Mutating a minibinder against an Erythrobacteraceae response regulator

The starting design is a 69-residue minibinder that lays its fourth strand alongside a strand of the target and rests its second helix against a neighbouring loop and helix. The target is a response regulator transcription factor from Erythrobacteraceae, possibly just one domain of it. Every structure and outcome here is computed, and no affinity has been measured.

Target sequence: MLPTEGIVLVRDEENGEPVRMVRNLADRGAWLPVVATSADPRPGRVVEAIKNGAFDYLRLPLREDRLQKAVVRILEEAQSYILARRKITEARNRIASLSPREREVLDWLTEGRSNKMIAHELRISPRTVEIHRANMMNKLGAHHPAEAVRICIEAGLDDVRQVSAA

Starting binder: MEKFLEKLFKKSIFRPREFDLGNGRFLAAYPVTIRDKNGKPIRPFFILVNNDKNFSEEDLKAIVKAYKR

The binder's Phe46, Leu48 and Asn50 make backbone hydrogen bonds along the target's Glu5, Ile7 and Leu9. Binder helix 2 meets target Leu62 through Val71, while strands 1 and 2 reach the target's N-terminus and the helix bearing Met21 and Arg28. All mutations are in the binder, and each variant is made from the running best, initially this design.

Benchmarked against the running best, the p.Phe19Tyr variant ranks about equally for predicted binding. Either ring on binder strand 1 lies against target Met1, Leu2 and Pro3, so the added hydroxyl seems to make little difference. Phe19 stays.

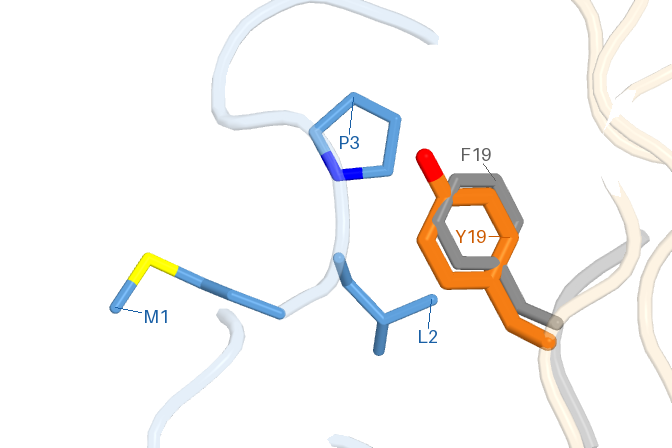
The p.Phe19Tyr mutation beside target Met1, Leu2 and Pro3, with the old side chain gray, the new one orange and target residues blue. Throughout, dashed lines are the polar contacts of just the one model drawn; the text counts only contacts that most of the models share.

With p.Leu21Met, p.Phe46Leu and p.Ile63Val, the binder's modelled hold on the target loosens. On strand 1, Met21 keeps target Arg28 but trades the target's Met21 for Leu2. On strand 4, Leu46 loses the backbone bond to target Glu5, and the shorter Val63 in helix 2 only grazes target Leu62 and Leu67, where isoleucine packed. Thinner packing may be responsible, but no one mutation can be blamed.

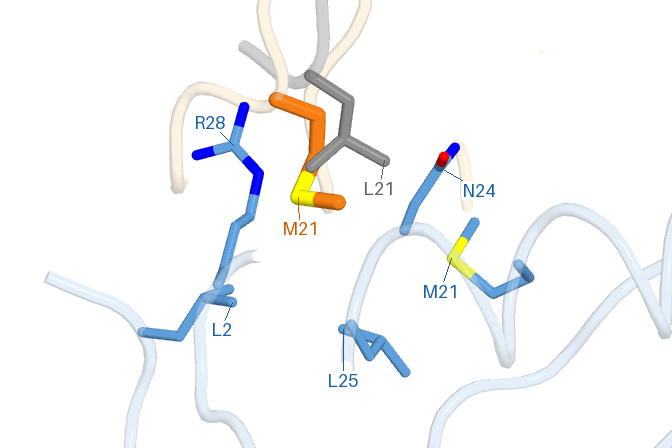
The p.Leu21Met mutation among target Leu2, Met21, Asn24, Leu25 and Arg28.

The predicted interface after p.Ile47Thr is plausibly much less stable. This strand 4 position still touches target Leu9, but binder Leu27 and Leu48 lose contact with target Val8 and Pro3, respectively. Threonine keeps the branched shape while being smaller and polar, so I infer that this spot needs hydrophobic bulk.

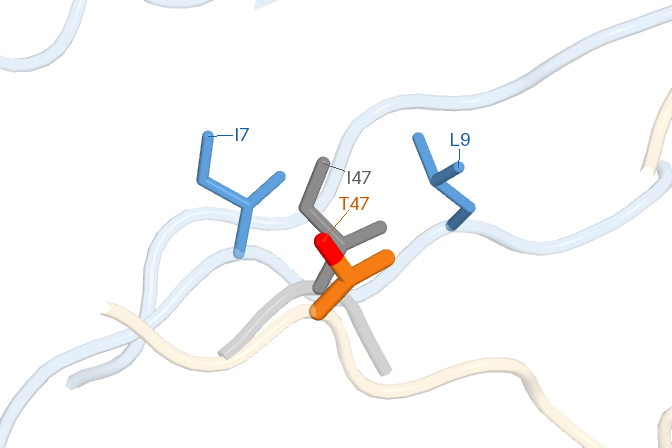
The p.Ile47Thr mutation next to target Ile7 and Leu9.

The variant combining p.Phe19Pro, p.Phe46Val and p.Asn54Arg ranks far below the running best for predicted binding. Pro19 leaves the target's N-terminus for Arg28, and binder Leu21 loses its hydrogen bond to that arginine. Val46 keeps the old contacts, while Arg54, in a loop, keeps its backbone bond to target Arg11 but packs against Glu13 instead. Proline could be distorting strand 1, though its effect is not isolated.

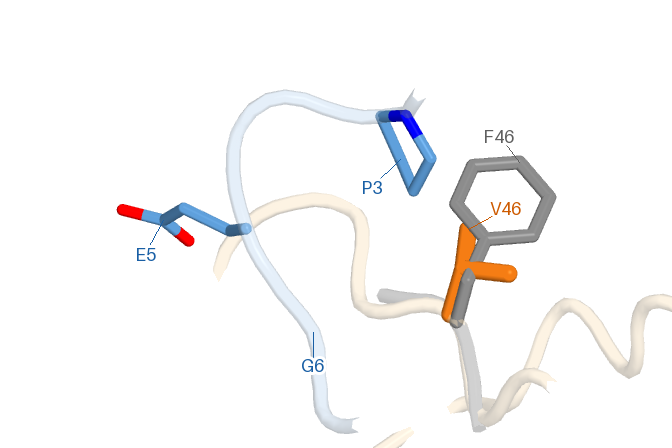
The p.Phe46Val mutation near target Pro3, Glu5 and Gly6.

With p.Leu27Met, p.Phe45His and p.Glu58Val, the predicted hold loosens sharply. The model cannot place this binder reliably, so only the old contacts are known. Leu27 on strand 2 meets target Val8 and Met21, Phe45 on strand 4 covers target Glu5, Gly6 and Leu75, and Glu58 in helix 2 merely brushes target Leu62. A more polar ring beside Leu75 is one possible culprit.

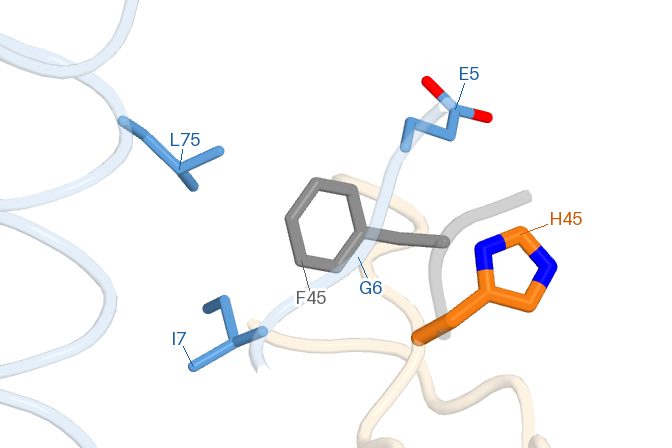
The p.Phe45His mutation with target Glu5, Gly6, Ile7 and Leu75.

After p.Phe46Trp, p.Val49Ile and p.Tyr67Lys, the modelled interface is plausibly less stable. Trp46 and Ile49 preserve their strand 4 contacts, the latter with target Leu9. In helix 2, Tyr67 rests on target Gln68 and Val71, whereas lysine finds no lasting partner. Losing that aromatic cover is the most visible change, although the other mutations may contribute.

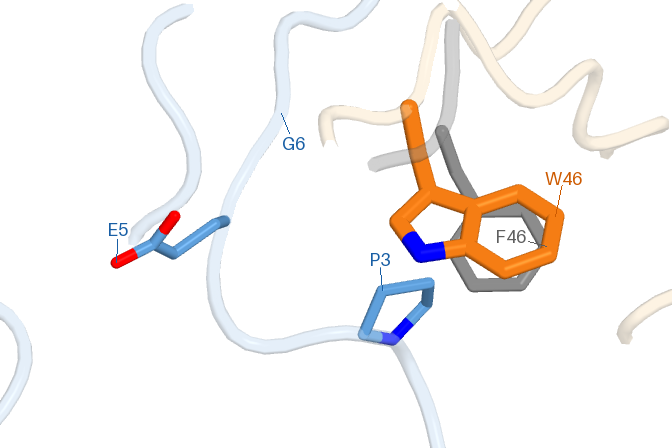
The p.Phe46Trp mutation beside target Pro3, Glu5 and Gly6.

Set against the running best, the p.Phe19Val, p.Leu21Asp and p.Ala62Tyr variant ranks much lower for predicted binding. Val19 retains only Leu2 of the target's N-terminus. Asp21 hardly reaches target Met21 or Arg28, forming no salt bridge despite the opposite charge on that arginine. Tyr62 in helix 2 meets target Leu62 and Arg63 just as alanine does, so the weakened packing of strand 1 looks the likelier cause.

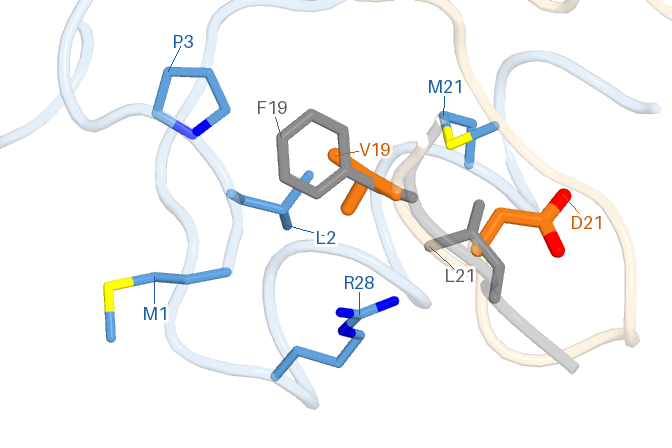
The p.Phe19Val and p.Leu21Asp mutations with target Met1, Leu2, Pro3, Met21 and Arg28.

With p.Ala66Met, the computed hold on the target tightens. Alanine in helix 2 touches target Glu64 and Gln68. Methionine keeps both and reaches Leu67 too, though the backbone hydrogen bond to Gln68 drops out, and binder Glu58 now meets target Pro61. The long, flexible, nonpolar side chain probably fills space that alanine leaves empty. This variant becomes the running best.

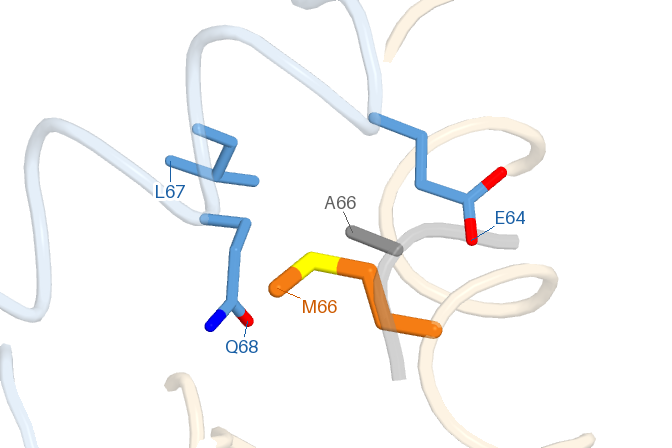
The p.Ala66Met mutation against target Glu64, Leu67 and Gln68.

The predicted interface after p.Ile34Val is plausibly as stable as before. On strand 2, isoleucine touches target Gln68 and Val71, while valine touches Val71 and Leu75. One contact seems to stand in for another, and Ile34 is retained.

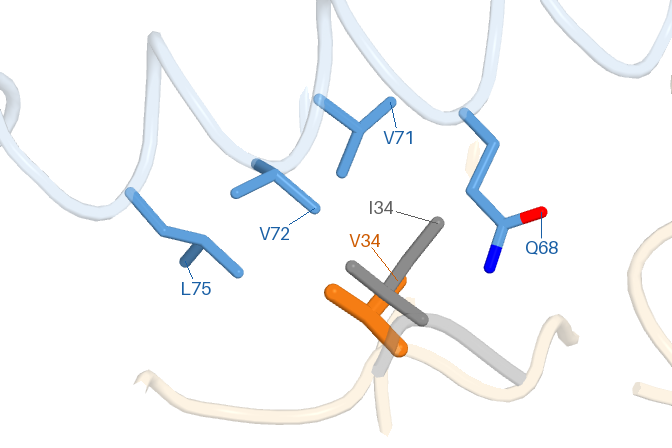
The p.Ile34Val mutation facing target Gln68, Val71, Val72 and Leu75.

The variant with p.Leu21Ala, p.Ile34Glu and p.Ala62Leu ranks far lower than the running best for predicted binding, and no dependable arrangement of the complex emerges. Going by the old contacts, it shortens the side chain against target Met21 and Arg28, puts a charge beside target Val71 and adds bulk by target Leu62. Any of these could matter.

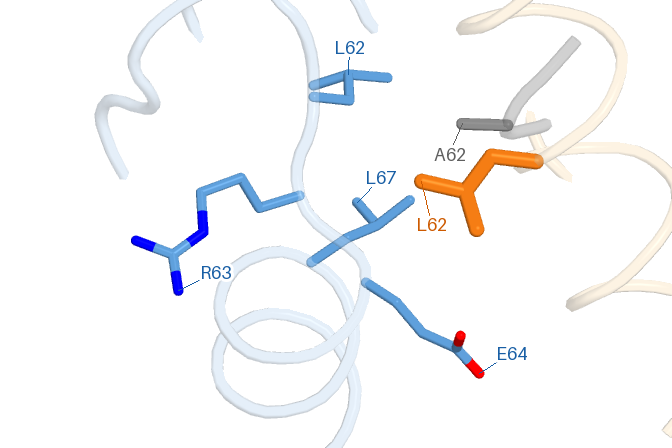
The p.Ala62Leu mutation near target Leu62, Arg63, Glu64 and Leu67.

With p.Ile34Val, p.Phe45Ala and p.Phe46Pro, the modelled hold loosens. Val34 touches only target Leu75, as does Ala45, which gives up the ring's contacts with target Glu5, Gly6 and Val71. Pro46 still packs near target Pro3 but, lacking an amide hydrogen, loses the backbone bond to Glu5. Since p.Ile34Val alone is neutral in this background, suspicion falls on the strand 4 pair.

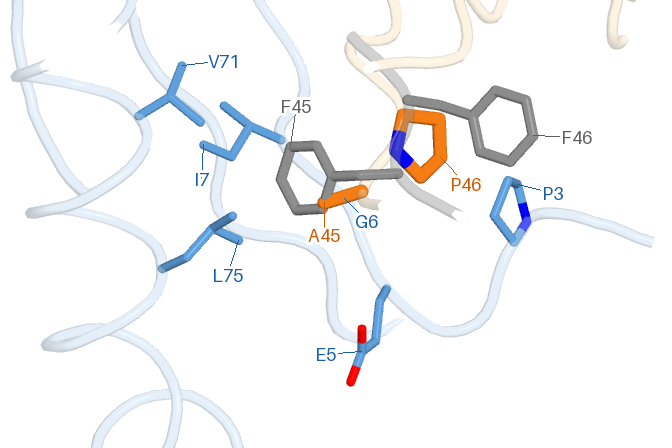
The p.Phe45Ala and p.Phe46Pro mutations with target Pro3, Glu5, Gly6, Ile7, Val71 and Leu75.

The computed interface after p.Phe46Lys is plausibly less stable. Lysine keeps target Pro3 and the backbone bond to Ile7 but loses the one to Glu5, and a new salt bridge from binder Arg43 to target Glu5 does not make up the difference. A charged side chain may be a poor cover for the nonpolar Pro3.

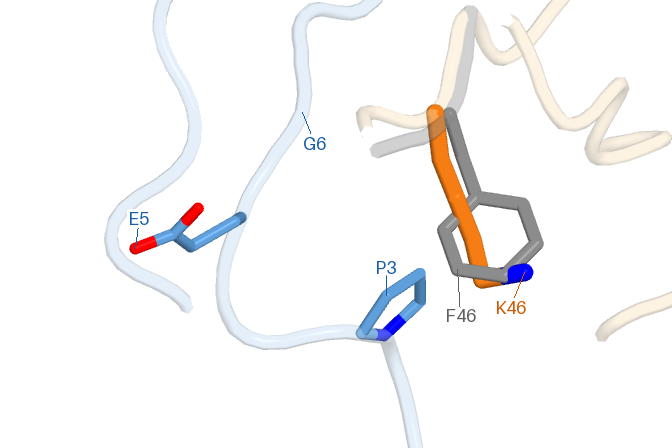
The p.Phe46Lys mutation beside target Pro3, Glu5 and Gly6.

Compared with the running best, the p.Leu48Asn variant ranks far lower for predicted binding. Leu48 sits in the middle of the paired strand, bonding through its backbone to target Ile7 and Leu9 and packing against Pro3, Val8 and Leu32. With asparagine, the model finds no convincing way to dock the binder. The size is similar, so the likely trouble is a polar amide in a greasy pocket.

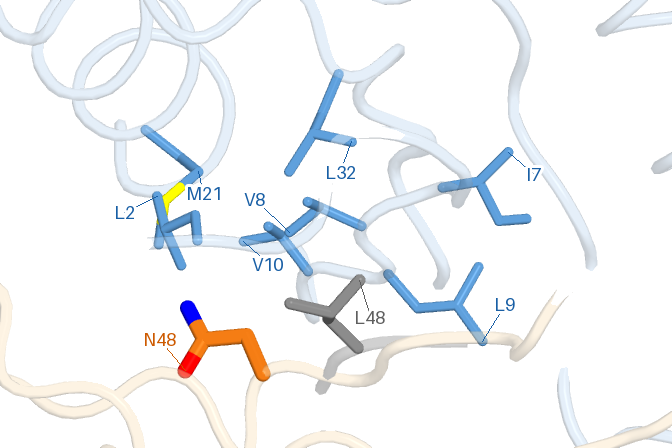
The p.Leu48Asn variant laid onto the earlier design's pose, with target Leu2, Ile7, Val8, Leu9, Val10, Met21 and Leu32.

With p.Phe19Ile, the predicted hold is essentially unchanged. Isoleucine keeps target Met1 and Leu2 and lets go of Pro3, which suggests that this position can manage without an aromatic ring. The running best stands.

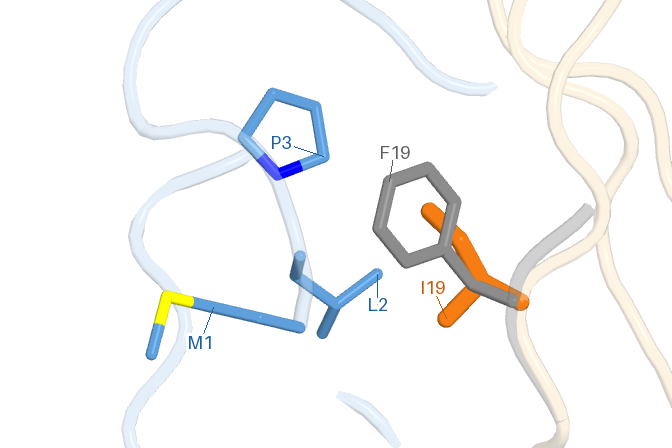
The p.Phe19Ile mutation beside target Met1, Leu2 and Pro3.

After p.Arg25Asn, the modelled interface is plausibly about as stable as before. Arg25 on strand 2 forms a salt bridge with target Glu17 but also lies near the like-charged Arg20. Asparagine has neither interaction, so attraction and repulsion may roughly cancel. Arg25 stays.

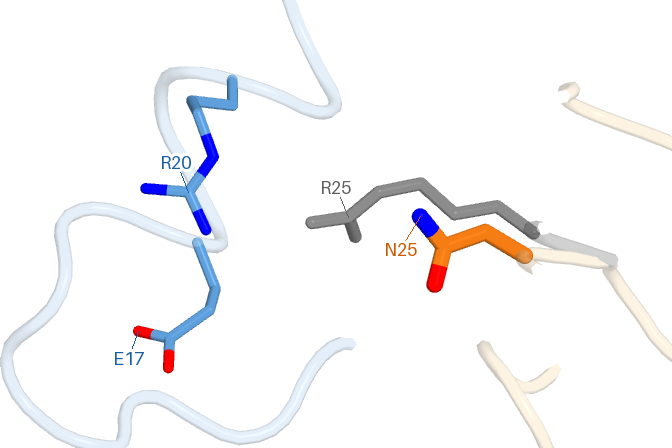
The p.Arg25Asn mutation near target Glu17 and Arg20.

The p.Phe19Tyr, p.Asn50Lys and p.Lys68Arg variant ranks above the running best for predicted binding. In the running best, Asn50 on strand 4 makes only glancing contact. Lys50 restores the backbone bond to target Leu9, lays its chain along Val10 and Met21, and forms a salt bridge with Glu17, although binder Val49 and Asn54 lose their contacts. Tyr19 keeps the same partners, and position 68, in a loop, has no steady partner before or after. Lys50 is therefore the probable source of the gain, though it is never tested alone. All three mutations are carried forward.

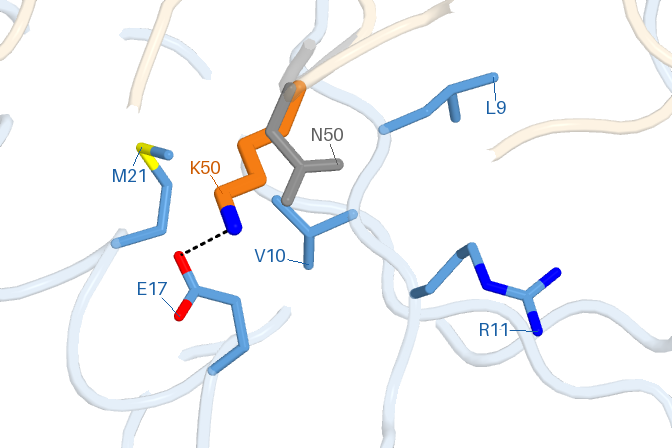
The p.Asn50Lys mutation among target Leu9, Val10, Arg11, Glu17 and Met21.

With p.Ile34Val in this new background, the computed hold loosens. Valine again loses target Gln68, but now keeps only Val71, without picking up Leu75. That missing compensation may explain why the same mutation is neutral earlier and costly here.

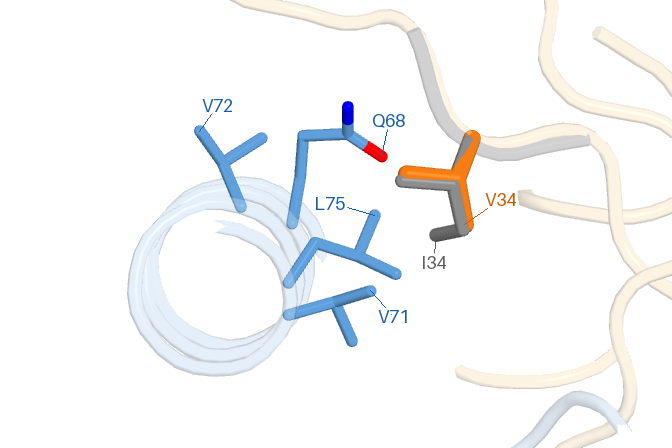
The p.Ile34Val mutation with target Gln68, Val71, Val72 and Leu75.

The predicted interface after p.Phe46Ile is plausibly just as stable. Isoleucine keeps target Pro3 and the backbone bond to Ile7 while losing the bond to Glu5. Lysine shows the same pattern and fares worse, so side-chain hydrophobicity seems a better explanation than that hydrogen bond. Phe46 is retained.

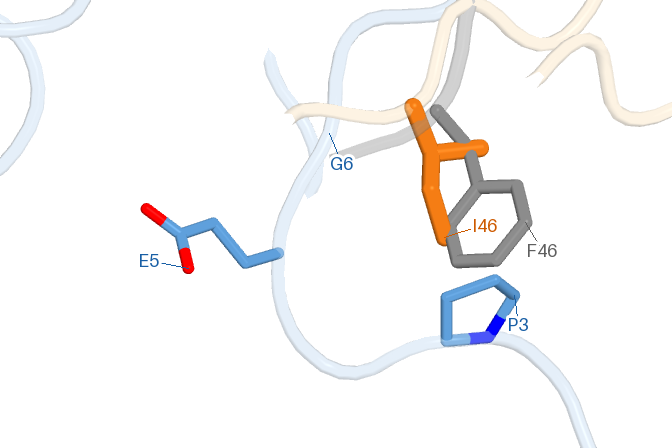
The p.Phe46Ile mutation beside target Pro3, Glu5 and Gly6.

Measured against the running best, the p.Arg35Ile, p.Lys37Glu and p.Asn50Pro-equivalent change at Lys50, p.Lys50Pro, together rank far lower for predicted binding. Arg35 on strand 2 and Lys37 in a loop only skim the target, and their replacements make no steady contact. Pro50 keeps target Val10 but loses Met21, the Glu17 salt bridge and the backbone bond to Leu9. Proline offers neither a charge nor an amide hydrogen, making it the leading suspect.

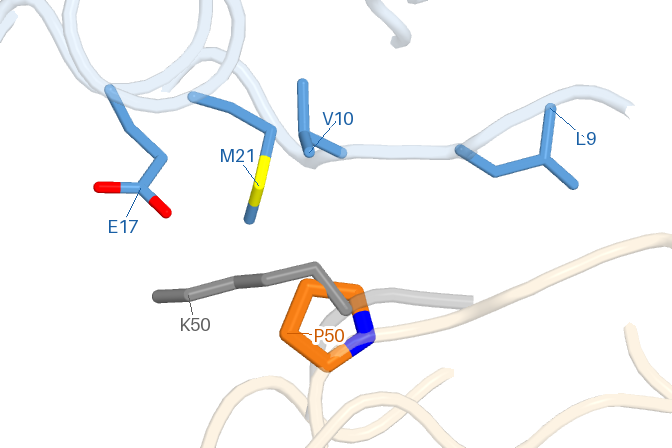
The p.Lys50Pro mutation with target Leu9, Val10, Glu17 and Met21.

The best design overall carries p.Phe19Tyr, p.Asn50Lys, p.Ala66Met and p.Lys68Arg. It ranks far above the start for predicted binding, and its interface is confidently modelled.

Final binder: MEKFLEKLFKKSIFRPREYDLGNGRFLAAYPVTIRDKNGKPIRPFFILVKNDKNFSEEDLKAIVKMYRR

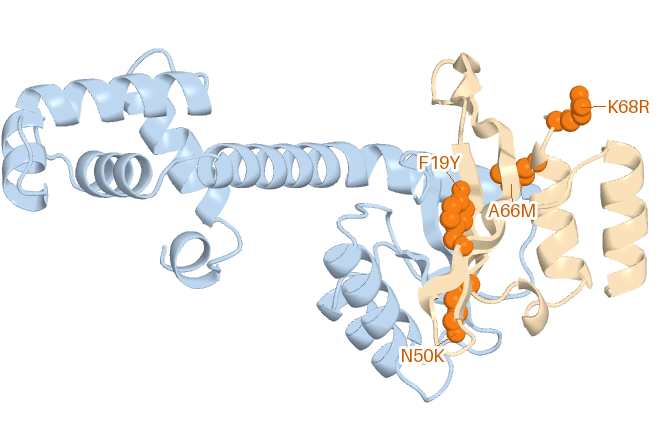
The final complex, with the target pale blue, the binder pale orange and side chains that differ from the start as orange spheres.

The predictions favor a binder that pairs strand 4 with the target's Glu5 to Leu9 stretch and surrounds that pairing with hydrophobic side chains. The clearest preferences are Ile47 against target Leu9, Leu48 against target Pro3, Val8 and Leu32, and Met66 reaching target Leu67. Positions 19 and 46 accept phenylalanine or isoleucine, 19 also takes tyrosine, and isoleucine is the safer choice at 34. On the weaker evidence of combined mutations, the models also favor Lys50 reaching target Glu17, and keeping Leu21, Phe45 and Tyr67. They disfavor polar residues at 47 and 48, lysine at 46 and, less certainly, proline in the contacting strands.